The target is transcription factor YdeB from Bacillaceae, possibly a single domain of it.

Target sequence: MFQVGDKVFYPMHGAGIVTAIEEKEFRGELEKYCSITIPSSHMNVMLPVKKASKAGLRSVIDRRTAKRMLEDYYDAEHEPQLPWKQRFSSNMEKIKTGEFEAGLEVLSDLQYRNKEKPLNASEKQMLNNAKRLIVSELSLIKNITESQAEGLLQLPG

Starting binder sequence: DEEEELEEEREEIAEEFKENGSLYYEIDGIDVFIEPTDGDSEKAVQTILFILSFLKYFKEEEEEEEQ

Backbone model:
């Protein structure tokens, strides 16, 4: 069970800090809600404590795990491109998982593709959001600013 | 077109935040409530727009598979 002060990641929403566990009435039912402040998106998110696991809410990953995943991100090789629909669907599924490594794969794929051909509106939105999700978690993992975290995602060349 | 639809959705979300101070939506049977942390809701709106477009994408895939 999460506690106030825990650093957590909520898929699609980003990483934040649990700020409250308190009762909230909704549609006639009183139940405990978890409140999370997500600095990267300037929002407070509330969801039922009983649903946190189903929502995919998790602790941020540890520094050693993040370091290993970033090393793979820096060394990523890009295979011949799949058809657009398959690539877009695959990246949407990766973001849906809420996994740090999957988000890095989306970011790497779209950065590589953008060098070959300008991204369309949907792909630009996906790139921006994949970056937001990764930056939000990485900043909390390493206790650095979002600007510093974004700097760690710069690829050579 | 997609850009016009996205702008309309952005305006609806911003209006809901302005009128209610919060936004509610349901994702996978989970009731989610969102409030902006500051007086500036723009980043929160952009995130919610992404989440709603994400949910719409998967809903549309389900409907196509049922056909």
């Amino acid at each position: 069970m999460f506690q106030v002060g825990d650093k957590v990641f909520y898929p699609m929403h980003g990483a934040g800090i649990v700020t409250a566990i308190e009762e909230k009435e909704f549609r006639g039912e009183l139940e405990k809600y978890c409140s999370i402040t997500i600095p990267s998106s300037h929002m407070n998110v509330m969801l039922p404590v009983k649903k946190a696991s189903k929502a995919g809410l998790r602790s941020v990953i540890d520094r050693r795990t993040a370091k290993r995943m970033l090393e793979d991100y820096y060394d990523a090789e890009h295979e011949p491109q799949l058809p657009w629909k398959q690539r877009f669907s695959s990246n949407m599924e990766k973001i849906k998982t809420g996994e740090f490594e999957a988000g890095l794969e989306v970011l790497s794929d779209l950065q590589y593709r953008n060098k070959e051909k300008p991204l369309n509106a949907s792909e630009k939105q996906m790139l921006n959001n994949a970056k937001r999700l990764i930056v939000s978690e990485l900043s909390l993992i390493k206790n650095i600013t979002e600007s510093q975290a974004e700097g760690l995602l710069q690829l050579p060349g | 077109d997609e850009e016009e639809e996205l702008e309309e959705e952005r305006e609806e979300i911003a209006e809901e935040f302005k009128e209610n101070g919060s936004l509610y939506y349901e994702i996978d049977g989970i009731d989610v409530f969102i409030e902006p942390t500051d007086g500036d809701s723009e980043k929160a709106v952009q995130t919610i727009l992404f989440i709603l477009s994400f949910l719409k994408y998967f809903k549309e895939e389900e409907e196509e598979e049922e056909q």

Every structure and change in binding described here is predicted, and none has been measured.

In the first round, I30→R + I34→H + L49→M probably impairs binding. On the binder's second strand, I30 rests against target K51, K54 and A55, and arginine loses K54. A positive charge may sit poorly among these lysines. H34 gains a hydrogen bond to target H13, but binder Y25 loses its own, while M49 only grazes the target.

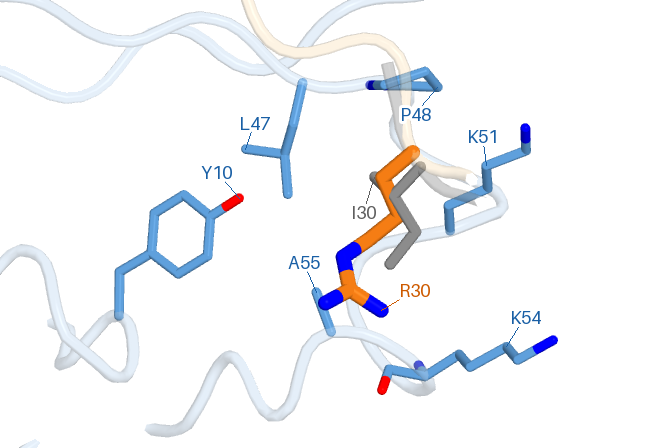
I30→R beside target K51, K54 and A55, with the old side chain gray, the new one orange and target residues blue. Only one of the repeated predictions is pictured each time, with dashes for its possible hydrogen bonds; the text goes by what most predictions agree on, which may be fewer bonds.

For I30→M + F33→Y + F54→L, predicted binding goes down. M30 trades target K54 for L47 and P48. Binder F33, also on the second strand, lies against target K24, F26 and Y33, and tyrosine gives up all three for M46. On the second helix, L54 keeps target M12 and M92 but loses I95 and K96.

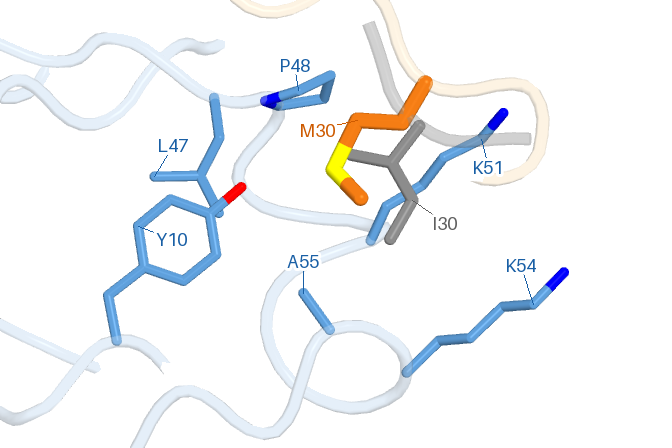
I30→M beside target L47, P48, K51, K54 and A55.

Variant I30→L + F33→G + I51→F is predicted to lower affinity sharply. It yields no reliable bound structure, so its contacts cannot be read. Glycine removes the ring at binder position 33 and tends to destabilize strands, while phenylalanine adds bulk where I51 meets target M12 and H13. Either could contribute.

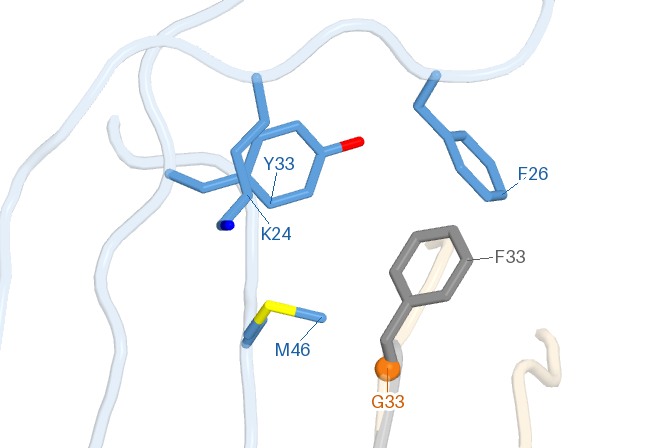
F33→G beside target K24, F26, Y33 and M46.

Once D31→H + E35→T + A44→L is made, the modelled interaction is strengthened, and this variant becomes the current lead. H31 touches target F26, as aspartate did. T35 keeps the backbone pairing with target N44 and adds another hydrogen bond to it. On the second helix, L44 covers target H42 as well as M43, though alanine's backbone bond to target S41 is lost. The added bond and larger nonpolar surface may both help.

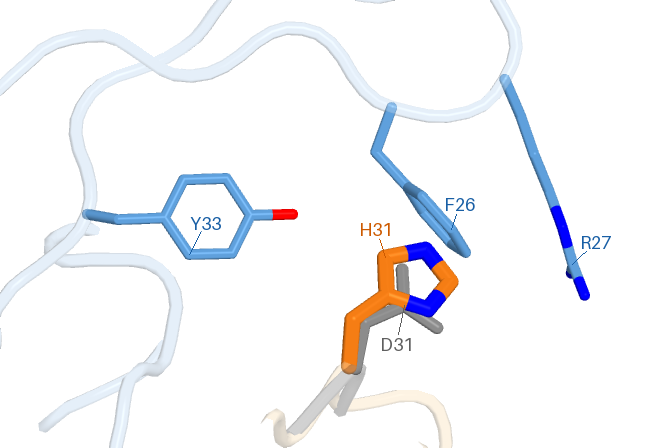
D31→H beside target F26, R27 and Y33.

Y24→E + I27→L + T35→E probably weakens binding relative to the current lead. On the binder's first strand, Y24 lies against target F26 and R27, whereas glutamate only brushes F26, suggesting that the ring supplies useful surface. L27 still meets target M12, and E35 drops the extra hydrogen bond to target N44.

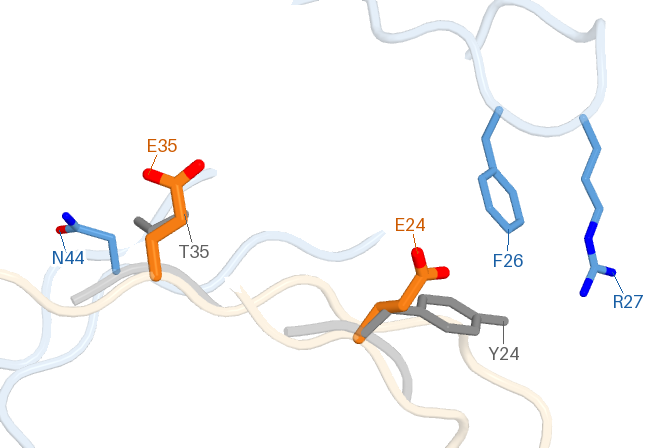
T35→E and Y24→E beside target F26, R27 and N44.

With Y25→W + F33→L + T35→L, the computed direction is steeply downward. Tryptophan loses the hydrogen bond from binder Y25 to target H13. L33 retains target F26 but not K24 or Y33, and L35 keeps only its backbone bond to target N44. The strands still pair, so the loss probably lies in the side chains.

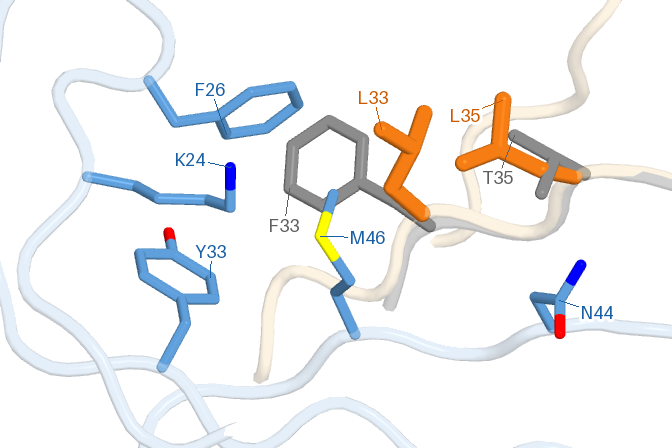
F33→L and T35→L beside target K24, F26, Y33, N44 and M46.

Variant D28→E + V32→L + I51→F is modelled as strongly affinity-lowering. In the binder's loop, E28 swaps a backbone bond with target K54 for a salt bridge to K96. L32 reaches target Y10 and L47, and F51 still meets M12 and H13. However, binder I34, L44 and T47 each lose a contact, perhaps because the bulkier residues shift the fit.

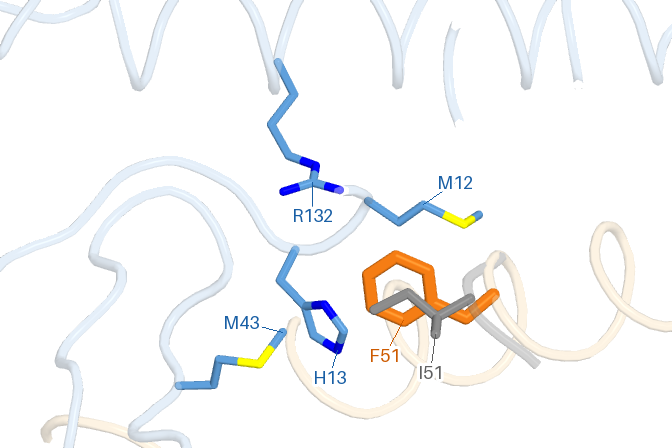
I51→F beside target M12, H13, M43 and R132.

After I30→K + Y57→F + F58→Y, the predicted interaction is badly undermined. K30 loses target L47 and brings a positive charge beside K51 and K54. On the second helix, F57 lacks the hydroxyl that bonded to target S89, while Y58 gains hydrogen bonds to target E93 but leaves M92. The new bonds apparently do not repay these costs.

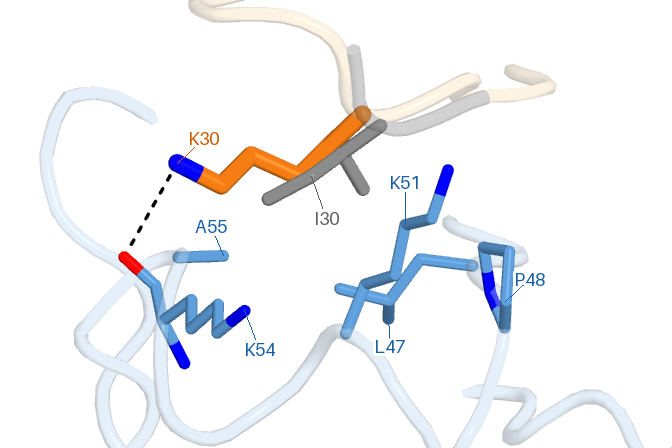
I30→K beside target L47, K51, K54 and A55.

S41→L + L49→R + L55→A probably makes little difference to binding, and the current lead stays. Binder position 41 has no lasting target contact before or after, and 49 only skims target Q125. Alanine gives up the contact of binder L55 with target M12, and binder Y57 loses its bond to S89, so neither appears essential.

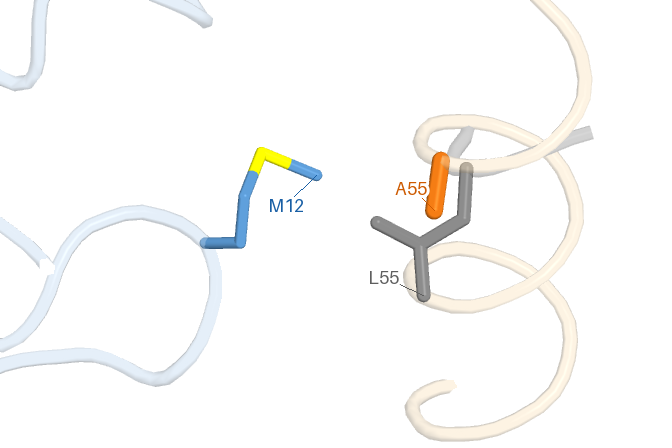
L55→A beside target M12.

For Y24→M + D38→S + L44→E, predicted binding falls. M24 only grazes target F26 and R27, again losing the ring's coverage. Loop position 38 stays marginal to target H42. E44 keeps H42 but loses target M43, a nonpolar neighbour that presumably suits leucine better than a carboxylate.

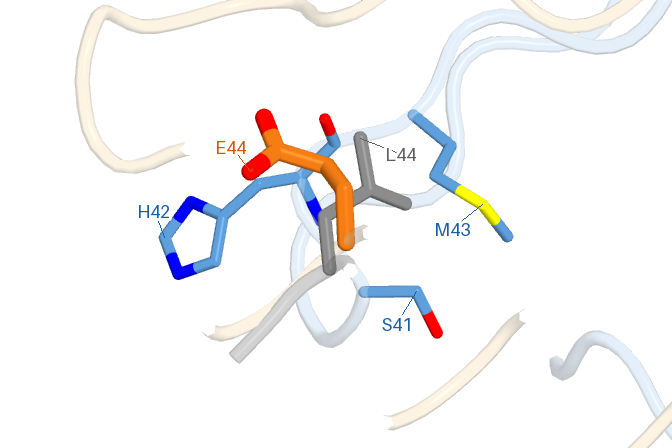
L44→E beside target S41, H42 and M43.

Variant H31→D + T35→E + T47→I is predicted to roughly preserve affinity and is not carried forward. It reverses two of the current lead's substitutions, keeping the contact with target F26 but losing the extra bond to N44. I47 adds target S41 to its contact with R132. Either L44 supplies much of the earlier gain, or I47 compensates for the reversals.

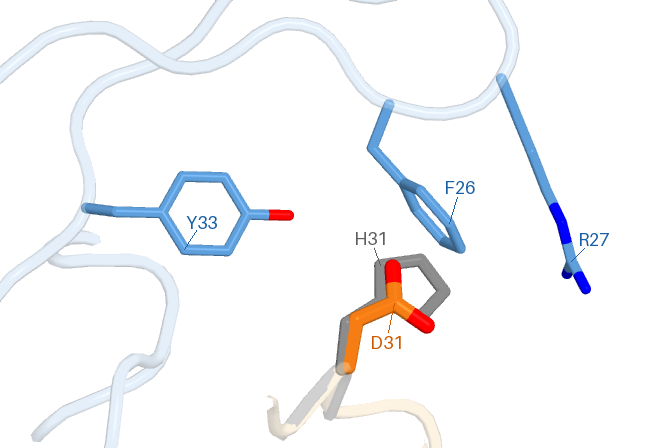
H31→D beside target F26, R27 and Y33.

Once F50→Y + I51→N + F54→L is made, modelled binding is greatly weakened. Y50 keeps target Q125 and N129, while L54 again loses I95 and K96. N51 bonds to the backbone of target M12 but loses H13. Making this face of the second helix smaller and more polar plausibly erodes its hydrophobic fit.

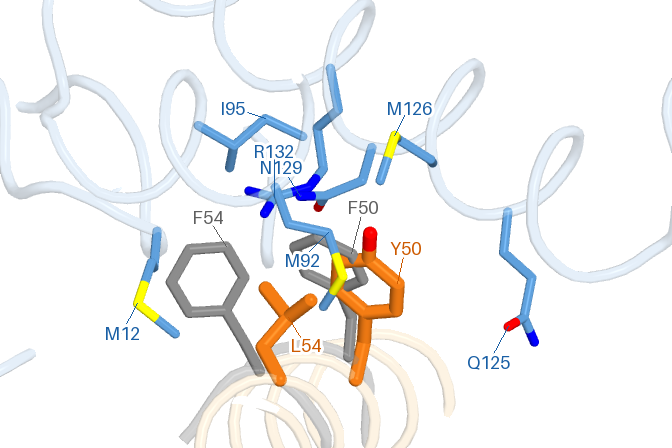
F50→Y and F54→L beside target M12, M92, I95, Q125 and N129.

L44→F + T47→V + Y57→F probably impairs binding. F44 meets target H42 and M43 just as leucine does, and V47 adds S41 and M43. F57 again forfeits the hydrogen bond to target S89, and binder I30 loses L47. Since the S89 bond was lost earlier at little cost, the contacts do not clearly explain this result.

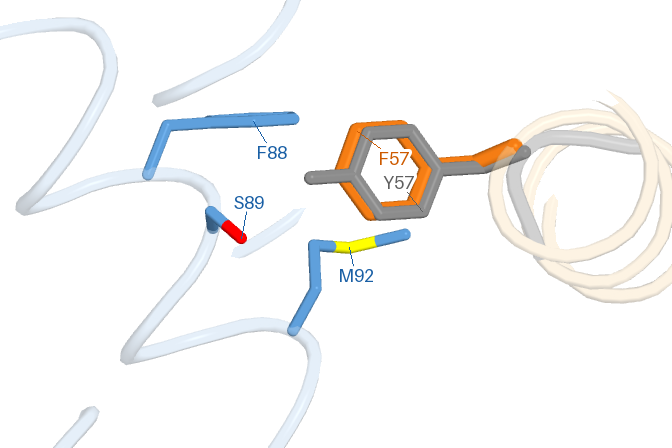
Y57→F beside target F88, S89 and M92.

With Q46→N + F54→L + E61→K, predicted binding moves upward, and the variant becomes the current lead. On the second helix, E61 sits near the like charge of target E93, and lysine turns that pairing into a salt bridge, the likeliest source of the gain. N46 remains marginal to target Q125. L54 again loses target I95 and K96, but binder F50 now reaches I95. Leucine at 54 is therefore tolerable in this setting.

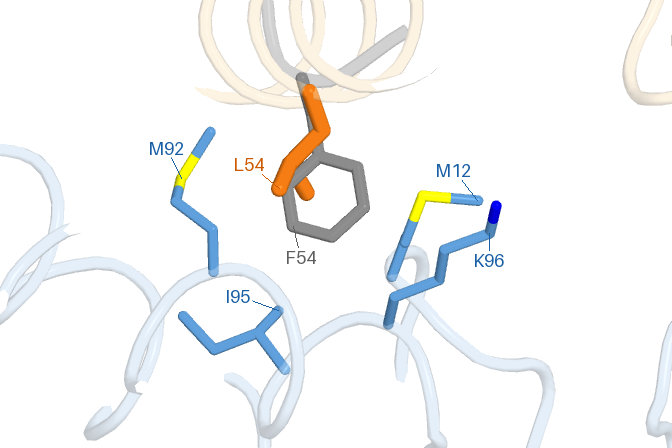
F54→L beside target M12, M92, I95 and K96.

Variant E7→R + S22→T + V32→T is computed to be affinity-lowering. Binder positions 7 and 22 make no lasting target contact. T32 gains a hydrogen bond to target Y10, which valine only brushes, but binder T35 loses its extra bond to N44 and L44 loses H42. The new bond may not offset placing a hydroxyl near nonpolar target V45 and M46.

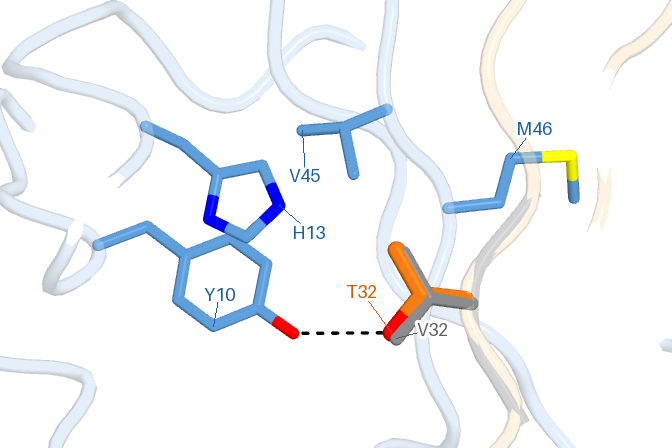
V32→T beside target Y10, H13, V45 and M46.

After F33→P + L44→M + F50→Y, the predicted interaction is severely undermined. P33 keeps a backbone bond to target M46 but abandons K24, F26 and Y33, and proline generally fits strands poorly. M44 retains target H42 and M43. Y50 loses target I95 and M126, nonpolar partners that may disfavour its hydroxyl.

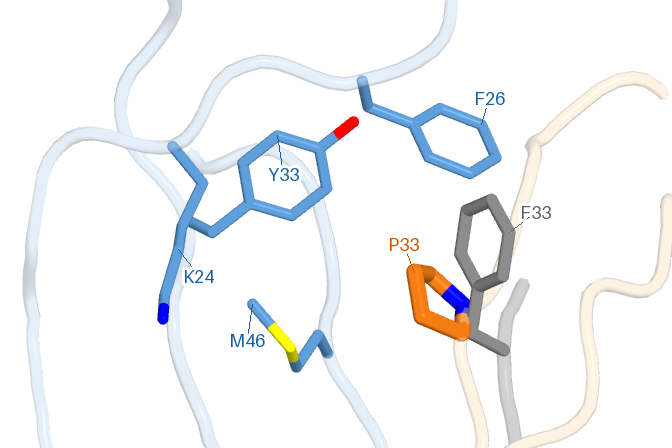
F33→P beside target K24, F26, Y33 and M46.

V32→T + F33→I + T37→V probably weakens binding. T32 again bonds to target Y10. I33, like leucine before it, holds target F26 and M46 but misses K24 and Y33. In the loop after the second strand, V37 keeps its backbone pairing with target H42 but loses the hydrogen bond that threonine's hydroxyl makes to that backbone.

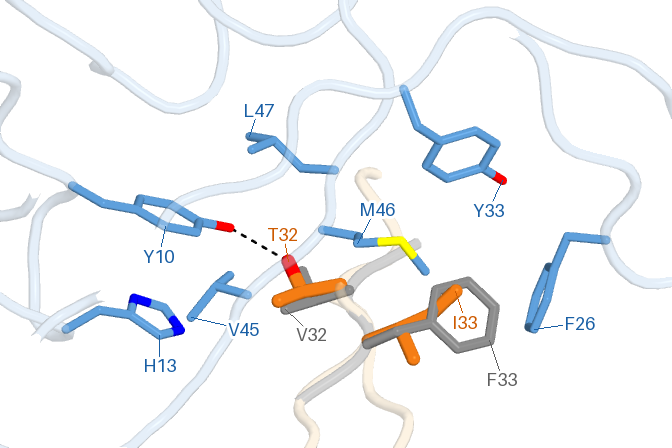
F33→I and V32→T beside target Y10, F26, Y33 and M46.

The best design overall carries D31→H + E35→T + A44→L + Q46→N + F54→L + E61→K. It is predicted to bind better than the starting binder, with a confidently modelled interface.

Final binder sequence: DEEEELEEEREEIAEEFKENGSLYYEIDGIHVFITPTDGDSEKLVNTILFILSLLKYFKEKEEEEEQ

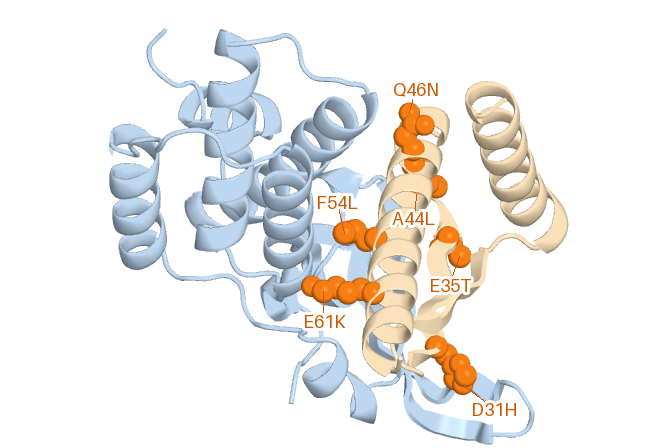
The final complex, with the target pale blue, the binder pale orange and side chains that differ from the start as orange spheres.

Because substitutions always come in groups, preferences at single positions are inferences. The predictions favor a binder whose second strand and following loop pair with the target backbone, through F33 to M46, T35 to N44 and T37 to H42. Phenylalanine suits binder position 33, where it spans target K24, F26 and Y33, and every variant replacing it fares worse. Around it, the predictions favor tyrosines at 24 and 25 for target F26, R27 and H13, isoleucine at 30 beside target K51, K54 and A55, and valine at 32.

On the second helix, they favor nonpolar side chains: L44 against target H42 and M43, F50 against I95 and M126, I51 against M12 and H13, and L54 and F58 against M92. Toward the helix's end, they favor Y57 beside target S89 and a positive charge at 61 facing target E93, while binder positions 41, 49 and 55 appear tolerant. They point away from positive charge at binder position 30, acids at 24, 44 or 61, a hydroxyl at 32 or 50, and bulkier or polar residues at 51, even when the replacement brings a new hydrogen bond.